A serine, the residue on which carrier domains hold their phosphopantetheine arm, marks this site on the carrier domain of nonribosomal peptide synthetase 2 from Cochliobolus heterostrophus.

Target: SKTESEVRNILAHISKTPTENISPLTSIYQLGLDSISAVQIASALRSQGYTIKATDVLKHTTCNDLAEHLDQIS

Starting binder, 92 residues: PPEENLTPEERELRRVSELIELVEDLKEALELERAQRIRAARAQRGRESPEAIREAIREIIADMDRKRAEAERLEEMLARRHARLRRRHGAQ

Here is the predicted structure of the unmutated complex.
């Protein structure tokens, strides 16, 4: 999925984790990320055209869940 | 692009306003994270001792209070800068 790949790349960049180490079920908390990171993730997604807040990122904490949410709101 | 049409003063005011919005987003996110972490700690009943759970919750609260305080200090600083910039550039 294209959206899932976009999310994975953003998570990899912000967490400084190689994309191959991030599964579709890996949560942002497993990557050591927090509210500050959620703001960064939301900001990166907004720059790609999505309408999303940091709280949405915290409600959909895995690549799969977040990508599914983004697909439903686009 | 809108930024190219702004004076340096207008660009700085816009940037400070954008940072204020990010800090507000962060404060909302911190509130949600706090609730989620406490809920997750309480979900360990039956797997962890009551003492371990209480200590985990105390650590969560201390961490989240510190982050909230940092966000509030940043918000206050940005609000003062915003007011200063508005007085210099939009005093009419």
């Amino acid at each position: 999925s294209k959206t899932e790949s976009e999310v994975r790349n953003i998570l990899a960049h912000i967490s400084k984790t190689p994309t191959e180490n991030i599964s579709p079920l890996t949560s942002i908390y497993q990557l050591g990320l927090d509210s500050i990171s959620a703001v960064q993730i939301a900001s990166a997604l907004r720059s790609q055209g999505y309408t999303i807040k940091a709280t949405d990122v915290l409600k959909h904490t895995t690549c799969n869940d977040l990508a599914e949410h983004l697909d439903q709101i686009s | 692009p809108p930024e190219e049409n702004l004076t340096p003063e207008e660009r700085e005011l816009r940037r400070v306003s954008e940072l204020i919005e990010l800090v507000e987003d962060l404060k909302e996110a911190l509130e949600l994270e706090r609730a989620q972490r406490i809920r997750a700690a309480r979900a360990q009943r039956g797997r962890e001792s009551p003492e371990a759970i209480r200590e985990a919750i105390r650590e969560i609260i201390a961490d989240m209070d510190r982050k909230r305080a940092e966000a509030e200090r940043l918000e206050e600083m940005l609000a003062r800068r915003h007011a200063r910039l508005r007085r210099r550039h939009g005093a009419q």

Every structure and every change in binding here is computed, not measured. All substitutions are in the binder, and each variant is built on and compared with the baseline, the best design so far.

## Variant 1

Problem: Leu32, in the first helix, rests on target Thr55, Leu58 and Lys59; Lys67, in the second, pairs with target Asp34. Does the binder attach better after Leu32 to Ile and Lys67 to Met?

Solution: No, it is predicted to attach less well. Ile32 loses target Lys59, and Met67 touches target Ile36 but forms no salt bridge, a plausible cost.

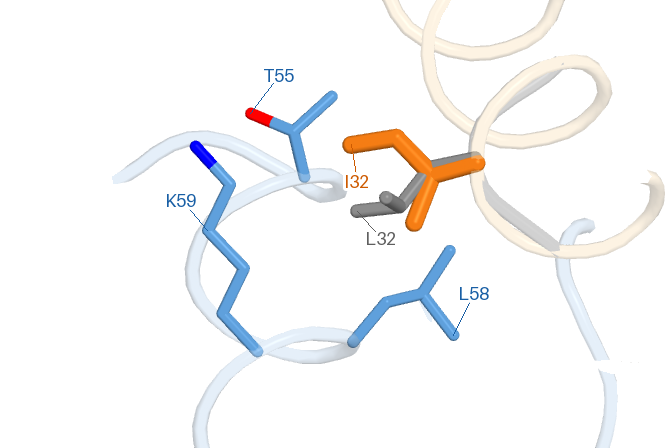
Leu32 to Ile near target Thr55, Leu58 and Lys59, with old side chain gray, new orange and target blue. Each close-up shows one of several predicted models, with close polar atoms joined by dashes; the text counts only contacts that most of the models share.

## Variant 2

Problem: Leu26 lies against target Ser35, Ile36 and Val39; Glu28 pairs with target Lys53. Where does Leu26 to Lys with Glu28 to Ile land against the baseline?

Solution: Far below it in predicted binding. No reliable complex emerges, perhaps because a charge meets a nonpolar patch while a salt bridge disappears.

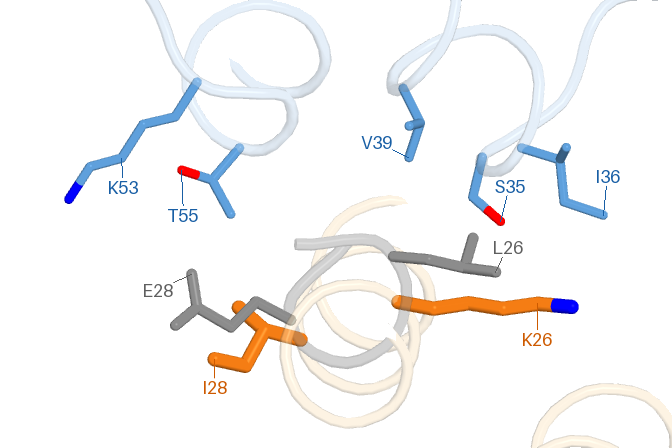
Leu26 to Lys and Glu28 to Ile near target Val39 and Lys53.

## Variant 3

Problem: Leu22 contacts target Val39, and Leu32 target Thr55, Leu58 and Lys59. How do Leu22 to Val and Leu32 to Ile look for binding?

Solution: Promising: predicted binding improves greatly, and both are kept. Val22 grazes target Val39 and Arg46, and Ile32 again loses Lys59. Binder Asp25 trades its Arg46 salt bridge for a hydrogen bond to target Thr55's backbone. Since Ile32 also appears in variant 1, the difference probably lies in shrinking residue 22 or keeping Lys67.

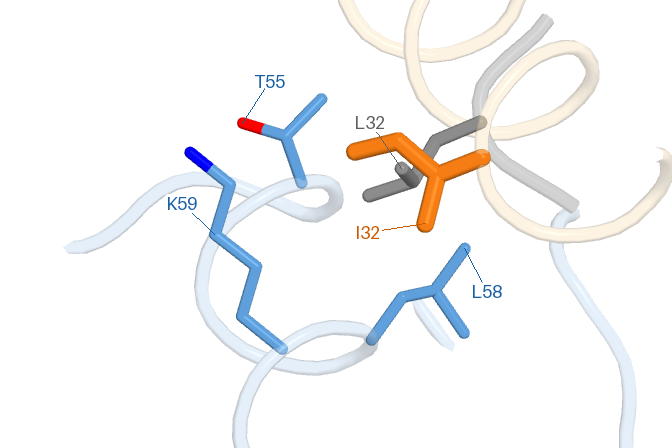
Leu32 to Ile near target Thr55, Leu58 and Lys59.

## Variant 4

Problem: Glu21 has no steady partner; Gln36 hydrogen-bonds to target Tyr29 and Leu58's backbone. Are Glu21 to Gln and Gln36 to Arg together enhancing, neutral or detrimental?

Solution: Enhancing for predicted affinity; both join the baseline. The binder shifts, setting Gln21 against target Arg46 and Arg36 against target Tyr29, while binder Asp25 regains its Arg46 bridge. Arginine suits aromatic rings, but either substitution could be responsible.

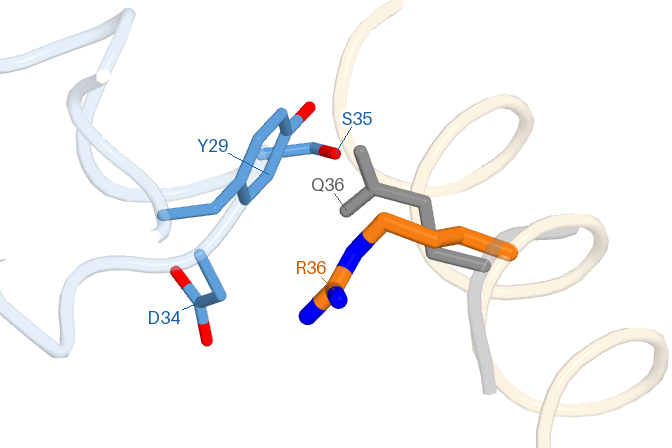
Gln36 to Arg near target Tyr29, with the old binder laid onto the new pose.

## Variant 5

Problem: Glu33, close to target Asp34, hydrogen-bonds to target Ser35's side chain and backbone; Arg36 leans on target Tyr29. Are Glu33 to Gln and Arg36 to Lys a good idea?

Solution: A bad one; predicted binding drops sharply, with no dependable pose. A carboxylate may suit the exposed backbone amides at the start of the target helix, despite the neighbouring acid, though Lys36 could also matter.

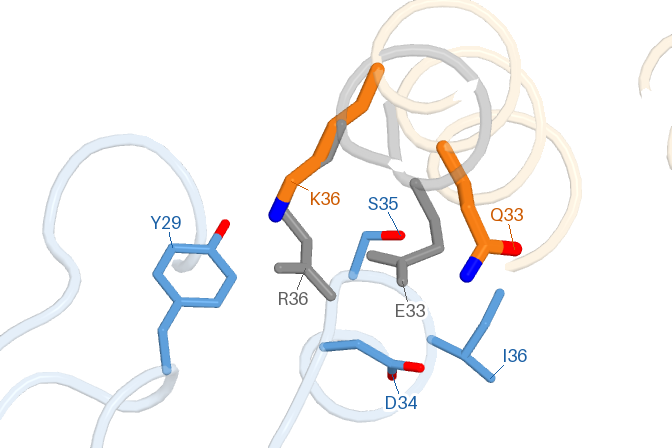
Glu33 to Gln and Arg36 to Lys near target Tyr29, Asp34 and Ser35.

## Variant 6

Problem: Leu26 now touches target Val39, and Ile32 target Ser35 and Leu58. Does the binder attach better after Leu26 to Ala and Ile32 to His?

Solution: No, much less well in the prediction. His32 adds a hydrogen bond to target Ser35, but Ala26 scarcely reaches Val39 and binder Glu28 loses its salt bridge. The losses apparently outweigh the new bond.

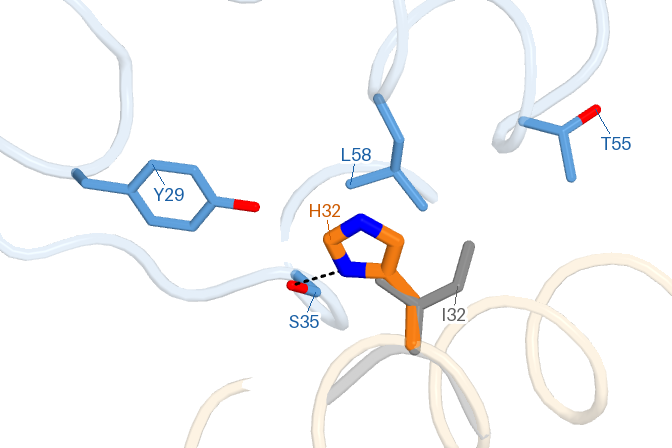
Ile32 to His near target Ser35 and Leu58.

## Variant 7

Problem: Ile53 and Met64, in the binder's second helix, have no steady target contacts. Where does Ile53 to Val with Met64 to Ile land?

Solution: On par in predicted binding, so the baseline stays. Neither replacement engages the target, which probably explains the tie.

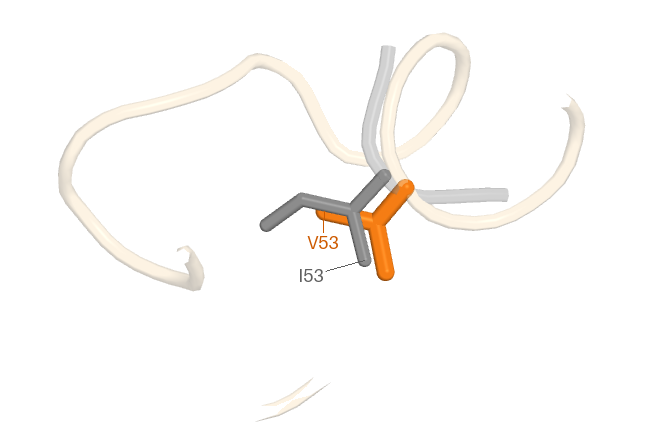
Ile53 to Val, with no target residue close enough to draw.

## Variant 8

Problem: Leu26 meets target Val39, and Arg36 target Tyr29. How do Leu26 to Trp and Arg36 to Glu look?

Solution: Poor; predicted binding deteriorates badly and the placement becomes uncertain. Tryptophan may be too bulky, and glutamate may suit the aromatic ring less than arginine does.

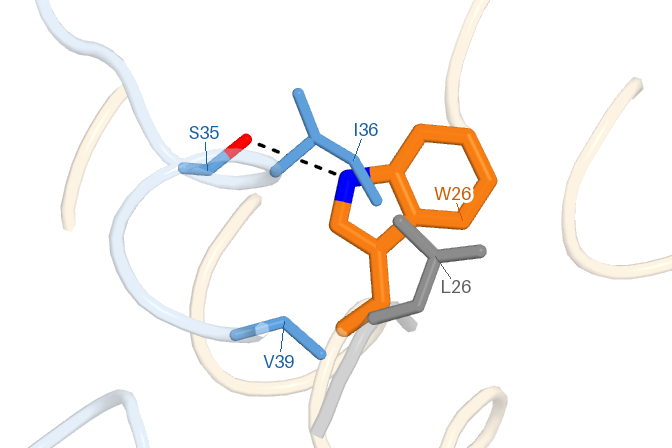
Leu26 to Trp near target Ser35, Ile36 and Val39.

## Variant 9

Problem: Ala29 brushes target Ser35, Ile36 and Val39; Ile32 sits on target Ser35 and Leu58. How would you classify Ala29 to Gly with Ile32 to Gly?

Solution: Strongly detrimental to predicted affinity, leaving no trustworthy pose. Two glycines remove nonpolar surface and probably loosen the binding helix.

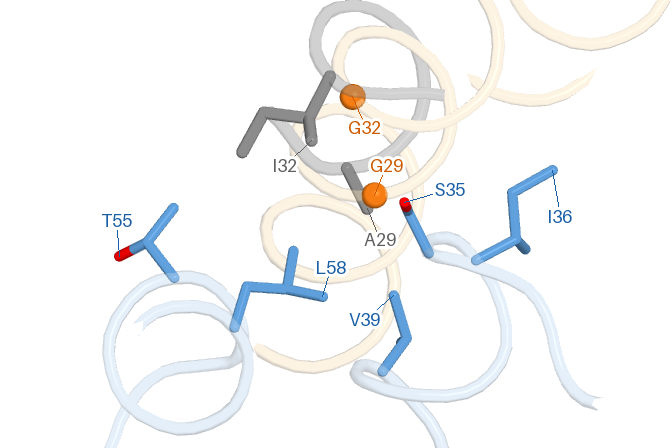
Ala29 to Gly and Ile32 to Gly, laid onto the earlier pose, near target Ser35 and Leu58.

## Variant 10

Problem: Glu28 pairs with target Lys53 and touches Thr55; Ile32 covers target Ser35 and Leu58. Glu28 to Lys with Ile32 to Lys: good idea or bad?

Solution: Bad; predicted binding falls steeply, without a reliable complex. Lys28 probably repels target Lys53, while Lys32 brings charge to a nonpolar contact.

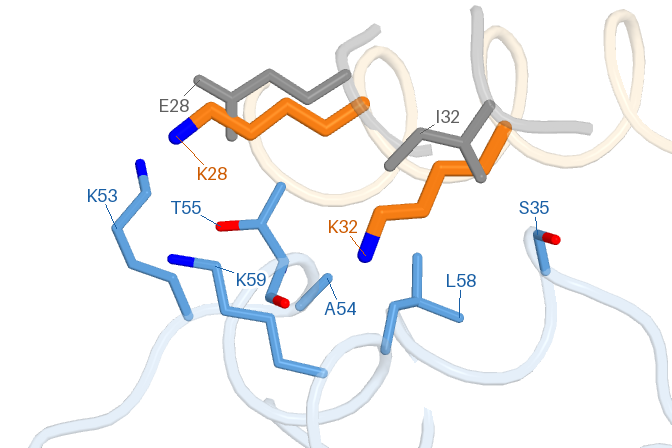
Glu28 to Lys and Ile32 to Lys, laid onto the earlier pose, near target Lys53 and Leu58.

## Variant 11

Problem: Asp25 pairs with target Arg46, hydrogen-bonds to Ala54's backbone and touches Val39 and Lys53; Ile32 meets target Ser35 and Leu58. Do Asp25 to Ala and Ile32 to Met improve attachment?

Solution: No, predicted attachment is far weaker and the pose is unresolved. Alanine can make neither of aspartate's polar bonds, a likely cause, though Met32 may contribute.

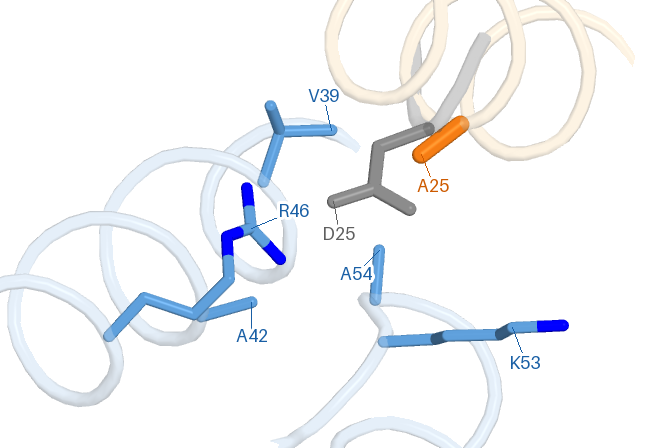
Asp25 to Ala near target Val39, Arg46 and Ala54.

## Variant 12

Problem: Gln21 rests on target Arg46; Val22 skims target Val39, Ser43 and Arg46. Where does Gln21 to Asn with Val22 to Tyr land?

Solution: Below the baseline in predicted binding. Tyr22 lies against target Val39 and Ser43, but the shorter Asn21 loses Arg46. That loss, or extra bulk at 22, may be the cost.

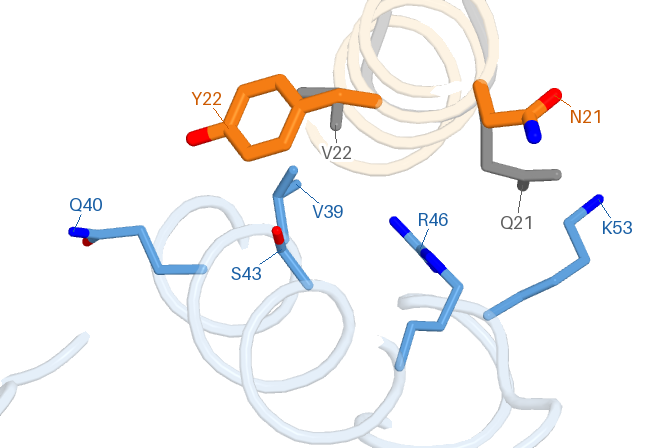
Gln21 to Asn and Val22 to Tyr near target Val39, Ser43 and Arg46.

## Variant 13

Problem: Glu28 engages target Lys53 and Thr55, and Ile32 target Ser35 and Leu58. How do Glu28 to Thr and Ile32 to Leu look?

Solution: Poor, with predicted binding much reduced. Thr28 only grazes target Thr55, and Leu32 makes faint contact with Ser35 and Leu58. The missing salt bridge and looser packing may both count.

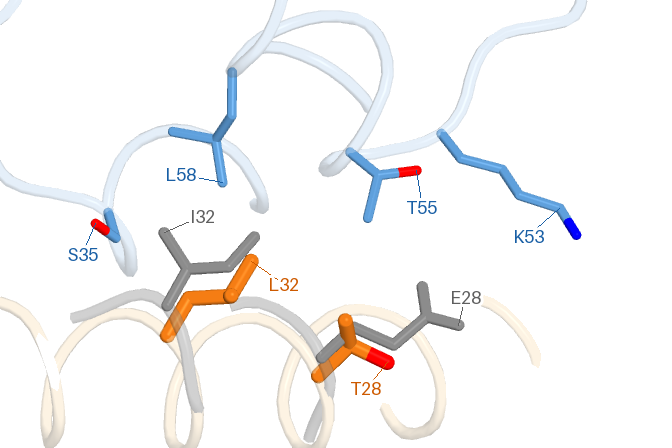
Glu28 to Thr and Ile32 to Leu near target Lys53 and Leu58.

## Variant 14

Problem: Ala29 lightly touches target Ser35, Ile36 and Val39; Arg36 lies on target Tyr29. Is Ala29 to Ser with Arg36 to Asn enhancing, neutral or detrimental?

Solution: Highly detrimental to predicted affinity, with no clear placement. A hydroxyl may fit poorly among nonpolar neighbours, and asparagine has less reach than arginine.

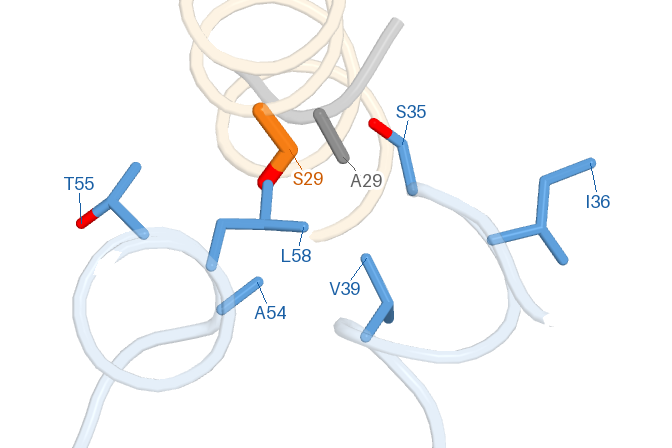
Ala29 to Ser near target Ser35, Ile36 and Val39.

## Variant 15

Problem: Arg15 has no steady partner, and Gln21 touches target Arg46. Are Arg15 to His and Gln21 to Arg a good idea or a bad one?

Solution: Neither, really; predicted binding holds steady and the baseline stays. His15 remains unengaged. Arg21 puts like charge near target Arg46, perhaps offset by binder Glu18's new salt bridge to it.

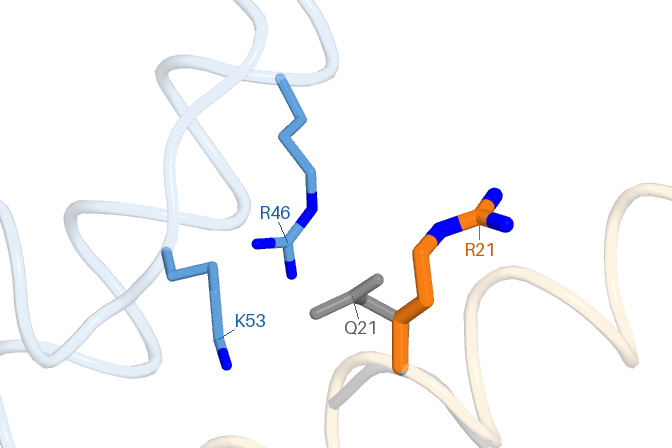
Gln21 to Arg near target Arg46 and Lys53.

## Variant 16

Problem: Leu26 rests on target Val39; Ala29 skims target Ser35, Ile36 and Val39. Does the binder attach better after Leu26 to Arg and Ala29 to Leu?

Solution: No, it is predicted to attach far less well. The pose shifts, Arg26 finds no steady partner, and binder Leu30 and Ile32 lose their packing. Leu29, which only brushes its neighbours, may wedge the surfaces apart.

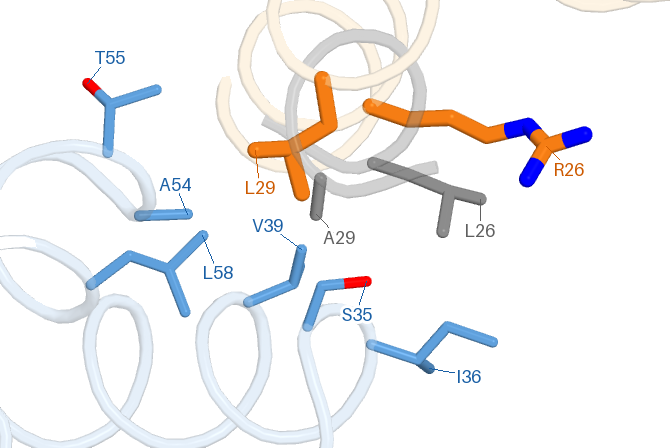
Leu26 to Arg and Ala29 to Leu near target Ser35, Val39 and Leu58.

## Variant 17

Problem: Neither Asn5, in a loop, nor Val23, in the first helix, steadily touches the target. Where does Asn5 to Gln with Val23 to Ala land?

Solution: Above the baseline in predicted binding; both are kept. Neither engages the target, but binder Glu18 now bonds to target Ser43 and Arg46. Those contacts also form in variant 16, so the cause remains unclear.

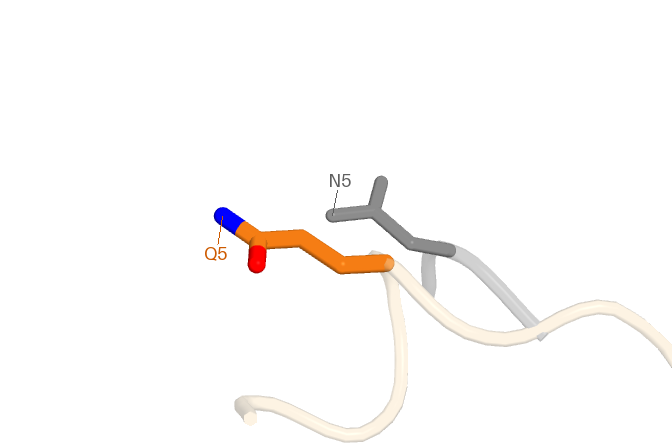
Asn5 to Gln, with no target residue close enough to draw.

## Variant 18

Problem: Glu28 contacts target Lys53 and Thr55, and Arg36 target Tyr29. How do Glu28 to Asn and Arg36 to Tyr look?

Solution: Poor; predicted binding deteriorates. Tyr36 still meets target Tyr29, but Asn28 forms no salt bridge, and a shifted pose takes binder Glu18 and Gln21 off target Arg46. Those losses probably explain it.

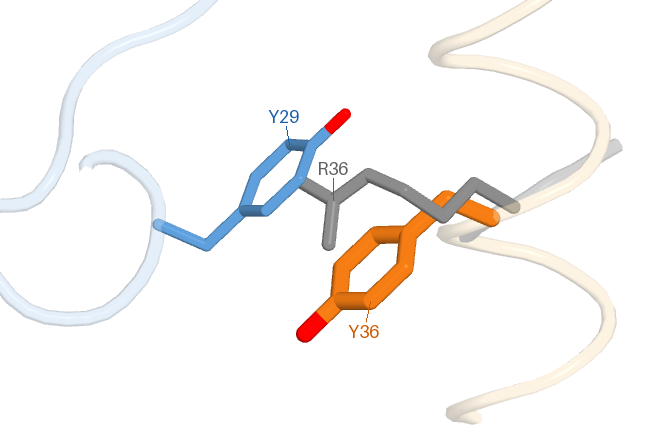
Arg36 to Tyr near target Tyr29, with the old binder laid onto the new pose.

## What the target wants

Variant 17 is the best design, with a confidently modelled interface and predicted binding far above the start. It carries Asn5 to Gln, Glu21 to Gln, Leu22 to Val, Val23 to Ala, Leu32 to Ile and Gln36 to Arg.

Final binder: PPEEQLTPEERELRRVSELIQVAEDLKEALEIERARRIRAARAQRGRESPEAIREAIREIIADMDRKRAEAERLEEMLARRHARLRRRHGAQ

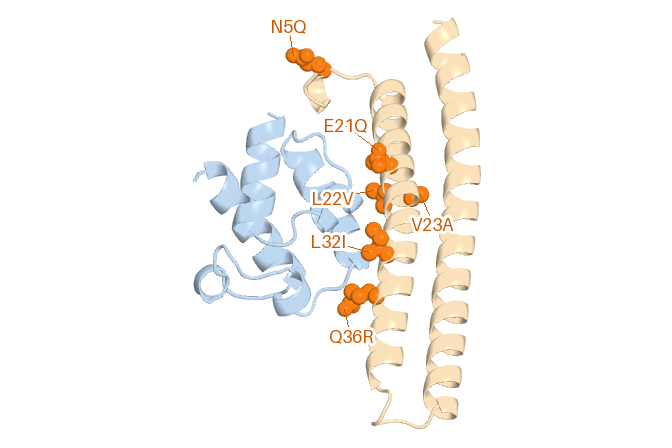
The final complex, target pale blue and binder pale orange, with changed side chains as orange spheres.

Because substitutions come in pairs, individual preferences are inferences. The predictions favor one binder helix with well-placed acids: Glu18 and Asp25 at target Arg46, Glu28 at target Lys53, and Glu33 at target Ser35. At one end, binder Arg36 lies on target Tyr29 and Arg37 pairs with target Asp34; toward the other, Gln21 meets target Arg46.

Between them, the predictions favor modest nonpolar side chains: Val22 and Leu26 by target Val39, a small Ala29, Leu30 on target Ile36, and Ile32 on target Leu58. They disfavor removing the acids at 25, 28 or 33, placing charge at 26 or 32, adding bulk at 22, 26 or 29, and putting glycines in the binding helix.